User: The site is an exposed strand edge on a GIY-YIG nuclease family protein from Negativicutes. Its backbone needs a hydrogen-bonding partner, its side chains alternate between greasy and polar, and arginines sit close by. A binder has to satisfy all three at once. The sequence may be just one domain of the protein.
Target sequence: MVTRGKNINLFLIDGEASGRIKCTMANWVGIAYKIPRTELERCQERDDLKQSGVYFLFGVSEKTGKDIVYVGQAGARKSGEGILNRLKEHKRNPDKGYWHEAVVFTTTNNYFGATEISYLENRFRNIAMDAKRYDVKNVNEPNLGNIREEQESELEEFIDYAKVIMGTLDRKSTLLNTSHS
Starting binder, a 66-residue minibinder: VDPEEEEDDDEDGAYINITLHDDGSASYSLFYPKDYKESESIRVPDLVSLEELAELFREFRRERER

Modelled complex:
Amino acid sequence: MVTRGKNINLFLIDGEASGRIKCTMANWVGIAYKIPRTELERCQERDDLKQSGVYFLFGVSEKTGKDIVYVGQAGARKSGEGILNRLKEHKRNPDKGYWHEAVVFTTTNNYFGATEISYLENRFRNIAMDAKRYDVKNVNEPNLGNIREEQESELEEFIDYAKVIMGTLDRKSTLLNTSHS
Amino acid sequence: VDPEEEEDDDEDGAYINITLHDDGSASYSLFYPKDYKESESIRVPDLVSLEELAELFREFRRERER
């Protein structure tokens, strides 16, 4: 099951790989989405995207021509919050015209809280920085927060699965250093 | 704009199933709910990008038509 028979399911929501994709794995709490910037408004009925999570905005720098990524998070503590609304905010921001595709990680039943999401954001940002495949646009390093040992182990396992999924969804296949497969 | 009147994307969707093997190879199958003939698997030496996957399935369709 693990890497030995691990099963990954991609739902091509629009019937094509260039459209929206929902990704899940057997026996994993995580849910991933790939969302073209132009398709955000079509995601309104996706309850998964009204939850907390972490996201990646992929684009190209107008100044340098380099591939860039922004790693962010969204909470869902209040009505009108969540990943989709955060992505729509980015789309409306004139200074954020660089990105054209998002990859989102969330969970079944909003399993992770604010502390876990901050930990994931920090870890993903640092992994992307260390992989050196993209120019990471994040200005400040996110706070790791106060994570217990057992929580850290669970979150690191989540990250390991997310790396496999990102390798499938990322056009360059190396954002999170998954090239060692 | 009312997405409810236009949202029926589950009927137009497609599924890709990926099995990761012990030797590092991967098996891909593509299933369209409206076209049951698209359920065969393709085995490749390693995980591939979505762009490569689309090309592989196009080759698969070509060979079936011969």
How does the starting design meet that problem?

Expert: With a strand of its own. Binder residues Ala14, Ile16, Ile18 and Leu20 pair backbone to backbone with the target's Leu12, Leu10, Ile8 and Gly5/Lys6, and their side chains lie against greasy target residues. Between them, Tyr15 rests on the target's Phe11, Asn17 hydrogen-bonds to Asn7 and Asn9, and Thr19 touches Gly5. In the binder's first helix, Asp9 and Asp10 form salt bridges with target arginines. All of this is computed: the structures and every verdict on binding below come from a model, and none has been measured. A design that comes out ahead becomes the running best; any other is dropped.

User: Take Tyr15→Val/Thr19→Gln, both on the binder's strand. What happens?

Expert: Tyr15→Val/Thr19→Gln comes out ahead in the prediction and becomes the running best. Val15 still rests on the target's Phe11, as Tyr15 did. Gln19 does more than Thr19: its side chain hydrogen-bonds to the backbone of the target's Gly5 and Lys6, and to Asn7. A longer, polar side chain probably suits this polar stretch, though the two substitutions are not separated.

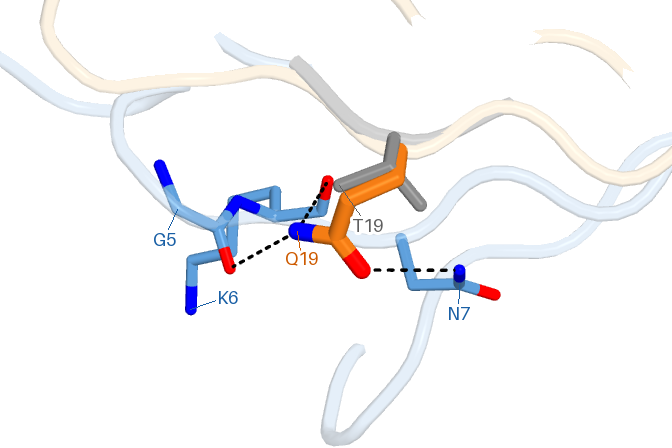
Thr19→Gln beside the target's Gly5, Lys6 and Asn7, with the old side chain in gray, the new one in orange and the target's residues in blue. In every panel, a dashed line is a polar contact in that particular model; the description keeps to bonds found in a majority of the models.

User: Next, Asp10→Leu, in the first helix. Asp10 sits near both an arginine and a phenylalanine of the target.

Expert: With Asp10→Leu, predicted binding is reduced. Asp10 makes a salt bridge with the target's Arg46; Leu10 gives that up and lies against Phe11 instead. Gln19 also loses its bond to the Lys6 backbone, while Asn17 and Ile18 each gain a contact. The likely reason is charge: leucine cannot pair with an arginine.

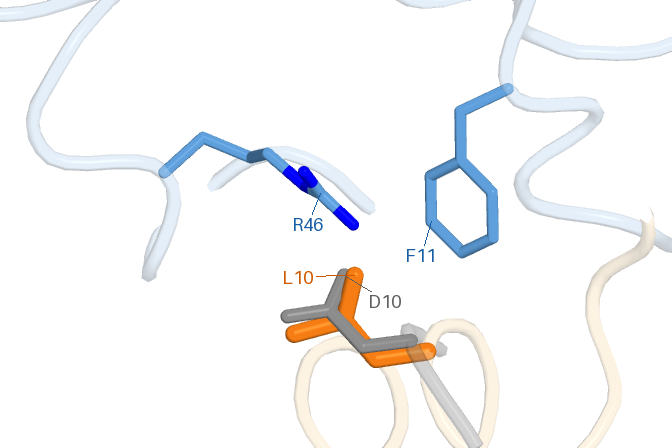
Asp10→Leu, with the target's Phe11 and Arg46.

User: What about Asn17→Trp, in the middle of the strand?

Expert: Asn17→Trp is disfavored by the calculation. Asn17 hydrogen-bonds to the target's Asn7, whereas Trp17 only lies against it. The neighboring Gln19 loses its bonds to Asn7 and to the Lys6 backbone. A bulky aromatic ring seems a poor trade for a small polar side chain here.

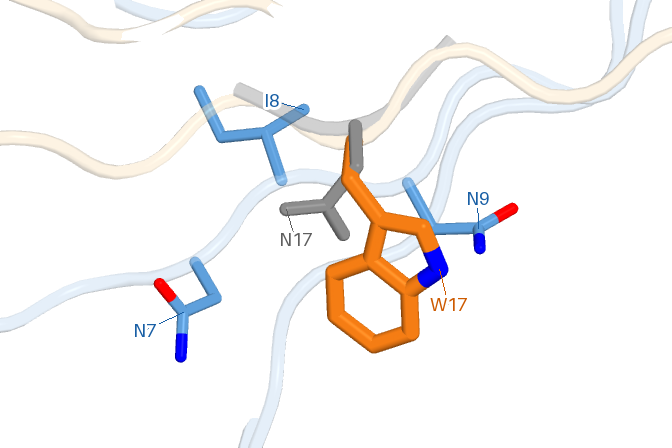
Asn17→Trp, with the target's Asn7, Ile8 and Asn9.

User: Then Glu6→Leu/Ala14→Ser, one in the first helix and one at the start of the strand.

Expert: Glu6→Leu/Ala14→Ser comes out behind in the prediction. Glu6 had rested against the target's Glu45, and Leu6 finds no steady contact. Ser14 keeps the backbone bond to Leu12 but not the side-chain contact, perhaps because it is more polar than alanine. Val15 and Gln19 lose contacts too. Which substitution costs more is not resolved.

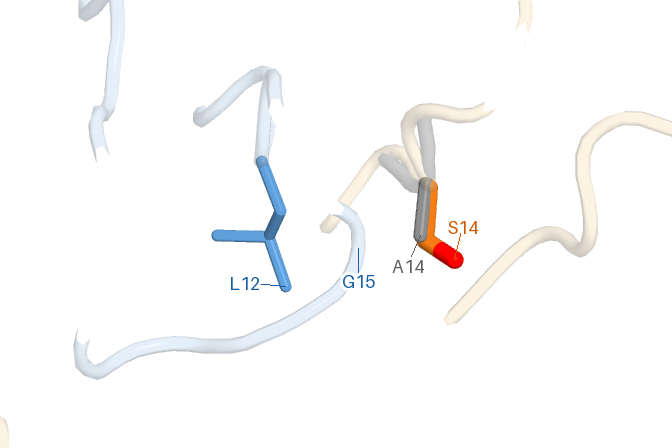
Ala14→Ser, with the target's Leu12 and Gly15.

User: Ile16→Arg, at the center of the strand?

Expert: For Ile16→Arg, predicted affinity is much lower. Ile16 bonds through its backbone to the target's Leu10 and nestles against Leu10 and Leu12. The model cannot place Arg16 reliably at all. A charged side chain among leucines is the probable trouble.

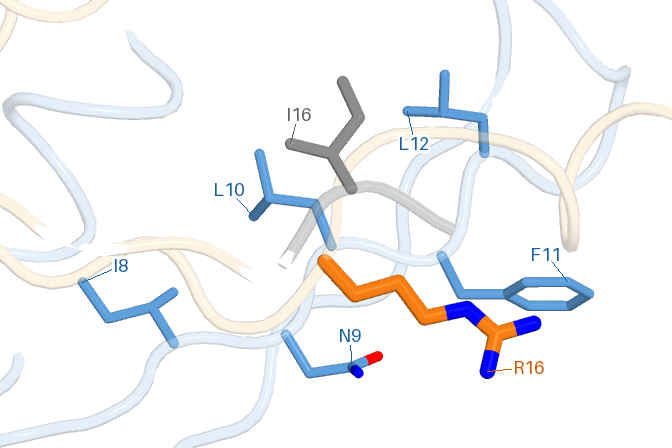
Ile16→Arg, the variant laid onto the earlier design's pose, with the target's Ile8, Asn9, Leu10, Phe11 and Leu12.

User: Back to position 14, this time Ala14→Lys.

Expert: Ala14→Lys is disfavored by the calculation. Lys14 keeps both the backbone bond and the side-chain contact with the target's Leu12, and adds one with Gly15. Asn17 and Ile18 pick up contacts as well, but Val15 comes away from Phe11. These changes point both ways, so they do not really explain the result.

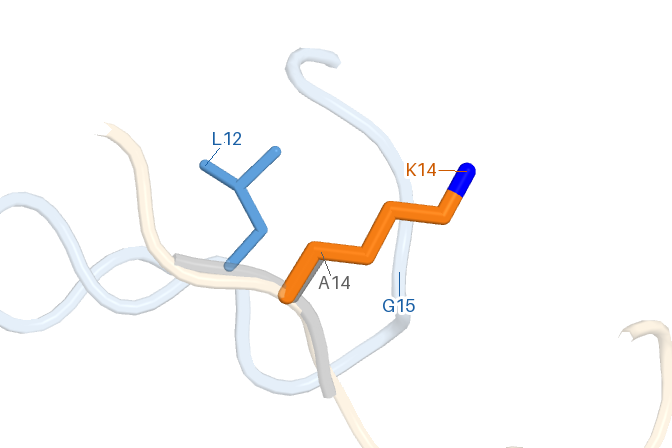
Ala14→Lys, with the target's Leu12 and Gly15.

User: And position 6 again, with Glu6→Asp?

Expert: Glu6→Asp leaves predicted binding about unchanged, so the running best stays as it is. The shorter Asp6 no longer reaches the target's Glu45. Since both of those residues are acidic, that contact was probably worth little.

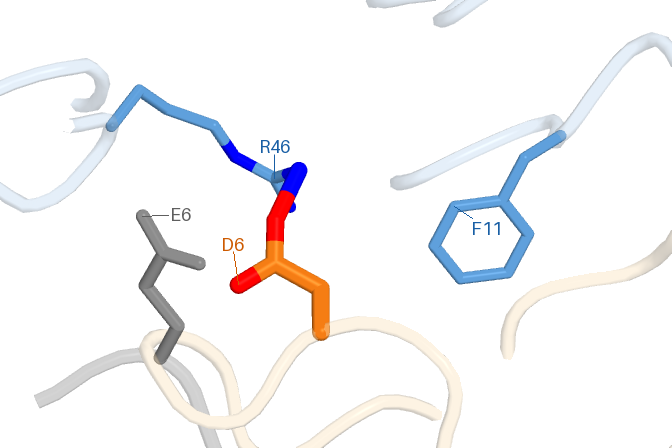
Glu6→Asp, the old binder laid onto the new pose, with the target's Phe11 and Arg46.

User: Ile16→Leu/Leu50→Val changes the strand center and a greasy residue in the second helix. Both stay greasy.

Expert: Even so, Ile16→Leu/Leu50→Val puts predicted binding far behind the running best. Leu16 keeps its backbone bond and its contact with the target's Leu10, but loses Leu12. Val50 gives up Leu169, keeps Ile21, and gains Ala17 and Thr168, the latter with a backbone bond. Greasiness alone is evidently not enough, but the drop cannot be assigned to either substitution.

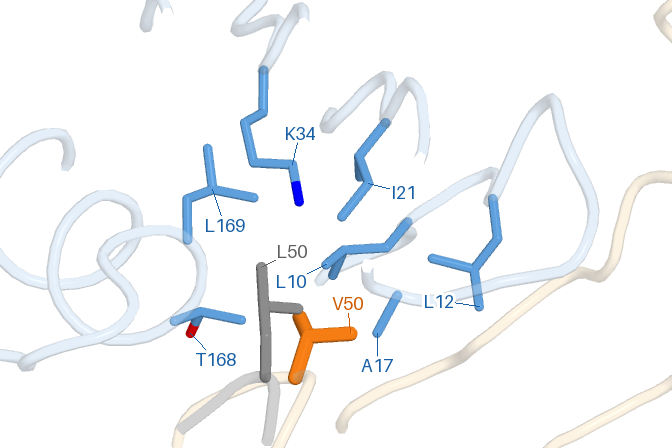
Leu50→Val, with the target's Leu10, Leu12, Ala17, Ile21, Lys34, Thr168 and Leu169.

User: What do Ile18→Thr/Leu20→Asn do, further along the strand?

Expert: Ile18→Thr/Leu20→Asn is strongly disfavored by the calculation. Ile18 lies against the target's Ile8 and Leu10, and Leu20 against Thr3, Lys6 and Ile8; both also pair through their backbones. Neither replacement is placed with any confidence. More polar side chains probably fit this greasy patch badly, although the pair was changed together.

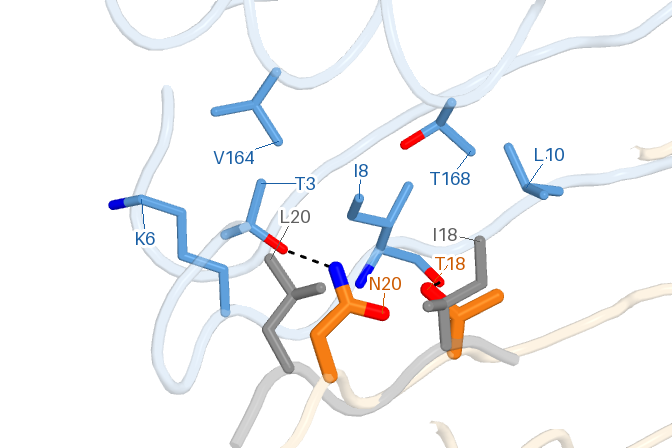
Ile18→Thr/Leu20→Asn, with the target's Thr3, Lys6, Ile8, Leu10, Val164 and Thr168.

User: Asp10→Ala/Glu51→Val removes an acid from each helix.

Expert: Here predicted affinity is lower. With Asp10→Ala, the salt bridge to the target's Arg46 gives way to a glancing touch on Phe11. Glu51 only grazes Arg171, and Val51 has no steady contact. Leu20 also loses Ile8. Lost charge pairing near the arginines is a plausible cause, with the share of each substitution unknown.

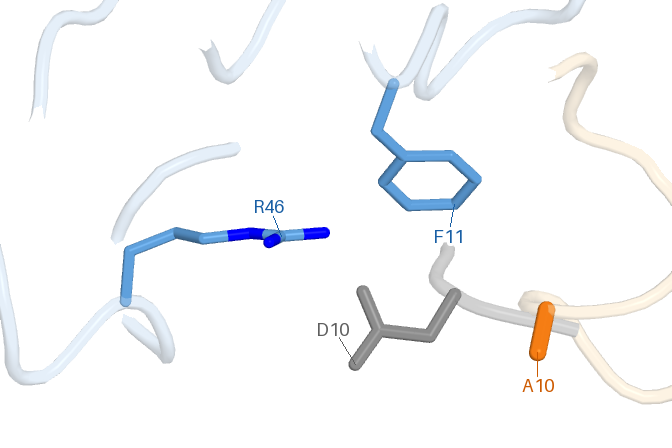
Asp10→Ala, with the target's Phe11 and Arg46.

User: Position 16 once more, with Ile16→Val.

Expert: Ile16→Val is favored by the calculation, and it joins Val15 and Gln19 in the running best. Val16 keeps everything Ile16 had: the backbone bond to the target's Leu10 and the contacts with Leu10 and Leu12. The contacts therefore don't explain the gain; they show only that the smaller side chain still reaches both leucines.

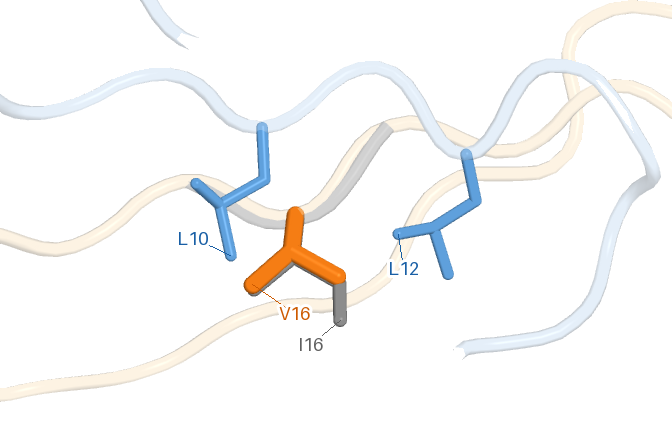
Ile16→Val, with the target's Leu10 and Leu12.

User: Does the same shortening work next door, in Ile18→Val/Gln19→Thr?

Expert: Ile18→Val/Gln19→Thr falls far behind in the prediction. Val18 keeps its backbone bond and its contact with the target's Ile8 but loses Leu10. Thr19 merely grazes Lys6 and Asn7, where Gln19 had hydrogen bonds, and Leu20 loses Thr3 and Lys6. Both new side chains are shorter, which may be why they reach less, but their effects are not separated here.

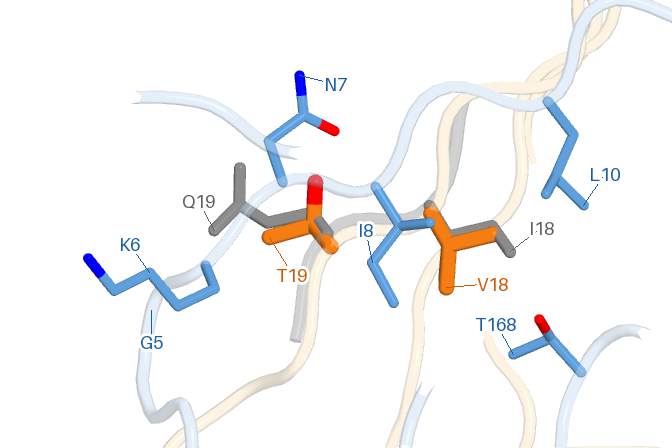
Ile18→Val/Gln19→Thr, with the target's Gly5, Lys6, Asn7, Ile8, Leu10 and Thr168.

User: Asp8→Asn/Gly13→Ala, then: one near the end of the first helix, one in the loop before the strand.

Expert: Asp8→Asn/Gly13→Ala comes out behind. Asp8 has a salt bridge with the target's Arg20, and the uncharged Asn8 makes no steady contact. Gly13 brushes several target residues, while Ala13 settles against Phe11. The lost charge pair could matter, but this design doesn't isolate it.

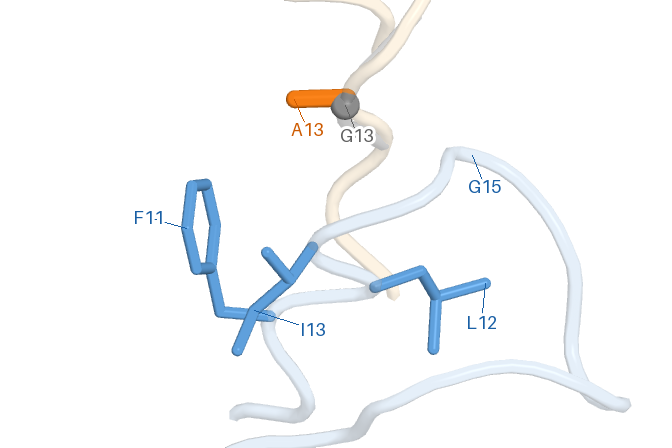
Gly13→Ala, with the target's Phe11, Leu12, Ile13 and Gly15.

User: Leu47→Arg/Ala54→Phe puts larger side chains in and near the second helix.

Expert: Predicted binding is reduced with Leu47→Arg/Ala54→Phe, despite new contacts. Arg47 hydrogen-bonds to the target's Thr168 and the Val164 backbone and lies against Gly167; Phe54 reaches Leu12 and Ala17. Meanwhile Leu50 trades Ile21 and Lys34 for Leu10, and Leu20 loses Thr3. Perhaps the added bulk disturbs contacts that already worked.

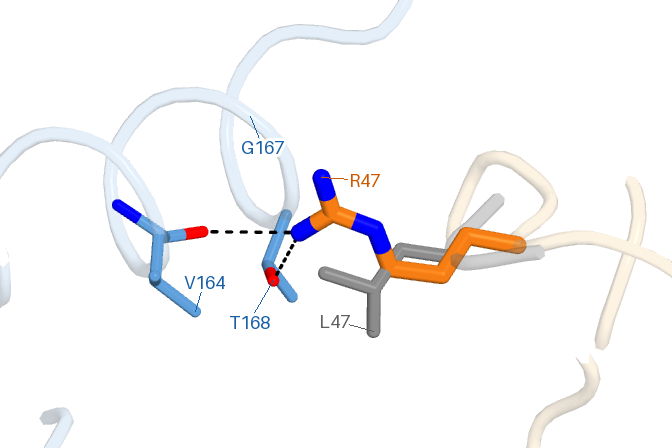
Leu47→Arg, with the target's Val164, Gly167 and Thr168.

User: Ile18→Val alone, with Gln19 kept?

Expert: Ile18→Val by itself still leaves predicted affinity far lower. Val18 again loses the target's Leu10 while keeping Ile8 and the backbone bond, and contacts of Gln19 and Leu20 with Lys6 go too. So this substitution is enough for a large drop, probably because valine is too short here. What Gln19→Thr adds remains unknown.

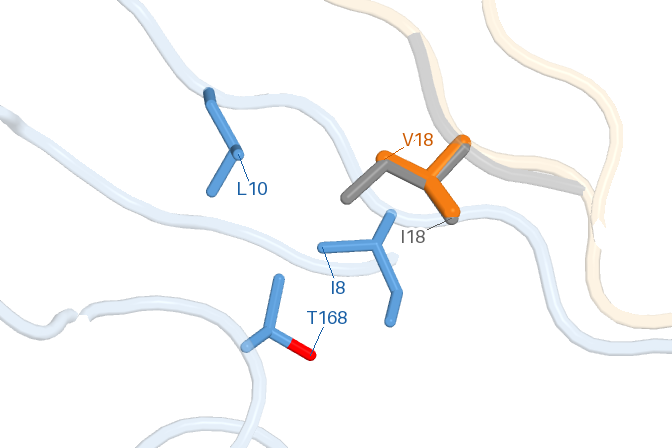
Ile18→Val, with the target's Ile8, Leu10 and Thr168.

User: And Asp8→Asn/Asp9→Ala, two neighboring acids in the first helix?

Expert: Asp8→Asn/Asp9→Ala makes almost no difference to predicted binding, and the running best stands. Asn8 loses the salt bridge with the target's Arg20, and Ala9 loses only a light touch on Ile13 and Arg46. That pairing seems to count for little here, which casts some suspicion on Gly13→Ala in the earlier design, without proving it.

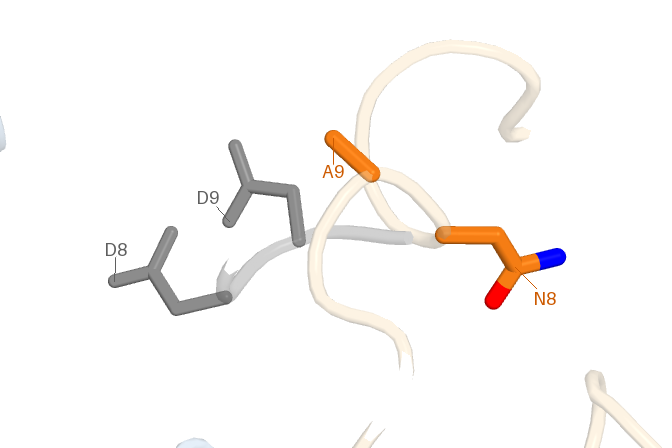
Asp8→Asn/Asp9→Ala, the old binder laid onto the new pose, with no target residue close enough to be drawn.

User: Which design is the overall best, and how does it compare with the start?

Expert: It is the starting design with Tyr15→Val, Thr19→Gln and Ile16→Val, and its predicted binding is far better than the start's.
Final binder: VDPEEEEDDDEDGAVVNIQLHDDGSASYSLFYPKDYKESESIRVPDLVSLEELAELFREFRRERER

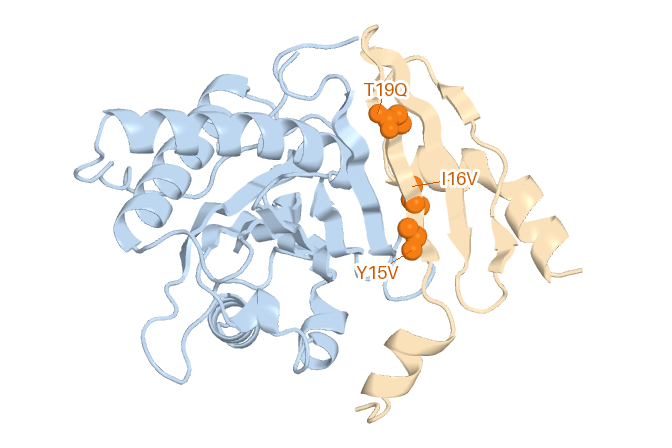
The whole final complex, with the target in pale blue, the binder in pale orange and the side chains that differ from the start as orange spheres.

User: So what does this target want from a binder?

Expert: The predictions favor a strand that pairs with the target's exposed edge, with each side chain matched to its neighbor. Position 18 wants isoleucine, since even valine costs a lot. Position 16 wants valine over isoleucine; arginine fails badly there, and leucine did so alongside a change at 50. Position 14 favors alanine over lysine, and probably over serine. Leu20 looks best left greasy, though it was changed only together with Ile18.

On the polar side, asparagine at 17 is favored over tryptophan, and glutamine at 19 makes hydrogen bonds that threonine does not, though its own effect was never isolated. Val15 keeps the contact with Phe11.

Among the acids, Asp10 seems worth keeping, although the final model shows no steady contact for it, so the reason is uncertain. Positions 6, 8 and 9 look more forgiving. Leu50 anchors the second helix against the target's Ile21, Lys34 and Leu169, and is probably best kept.

What to avoid is charge or extra polarity among the target's leucines and isoleucines, a shorter side chain at 18, and bulk added for its own sake: new contacts did not guarantee better predicted binding.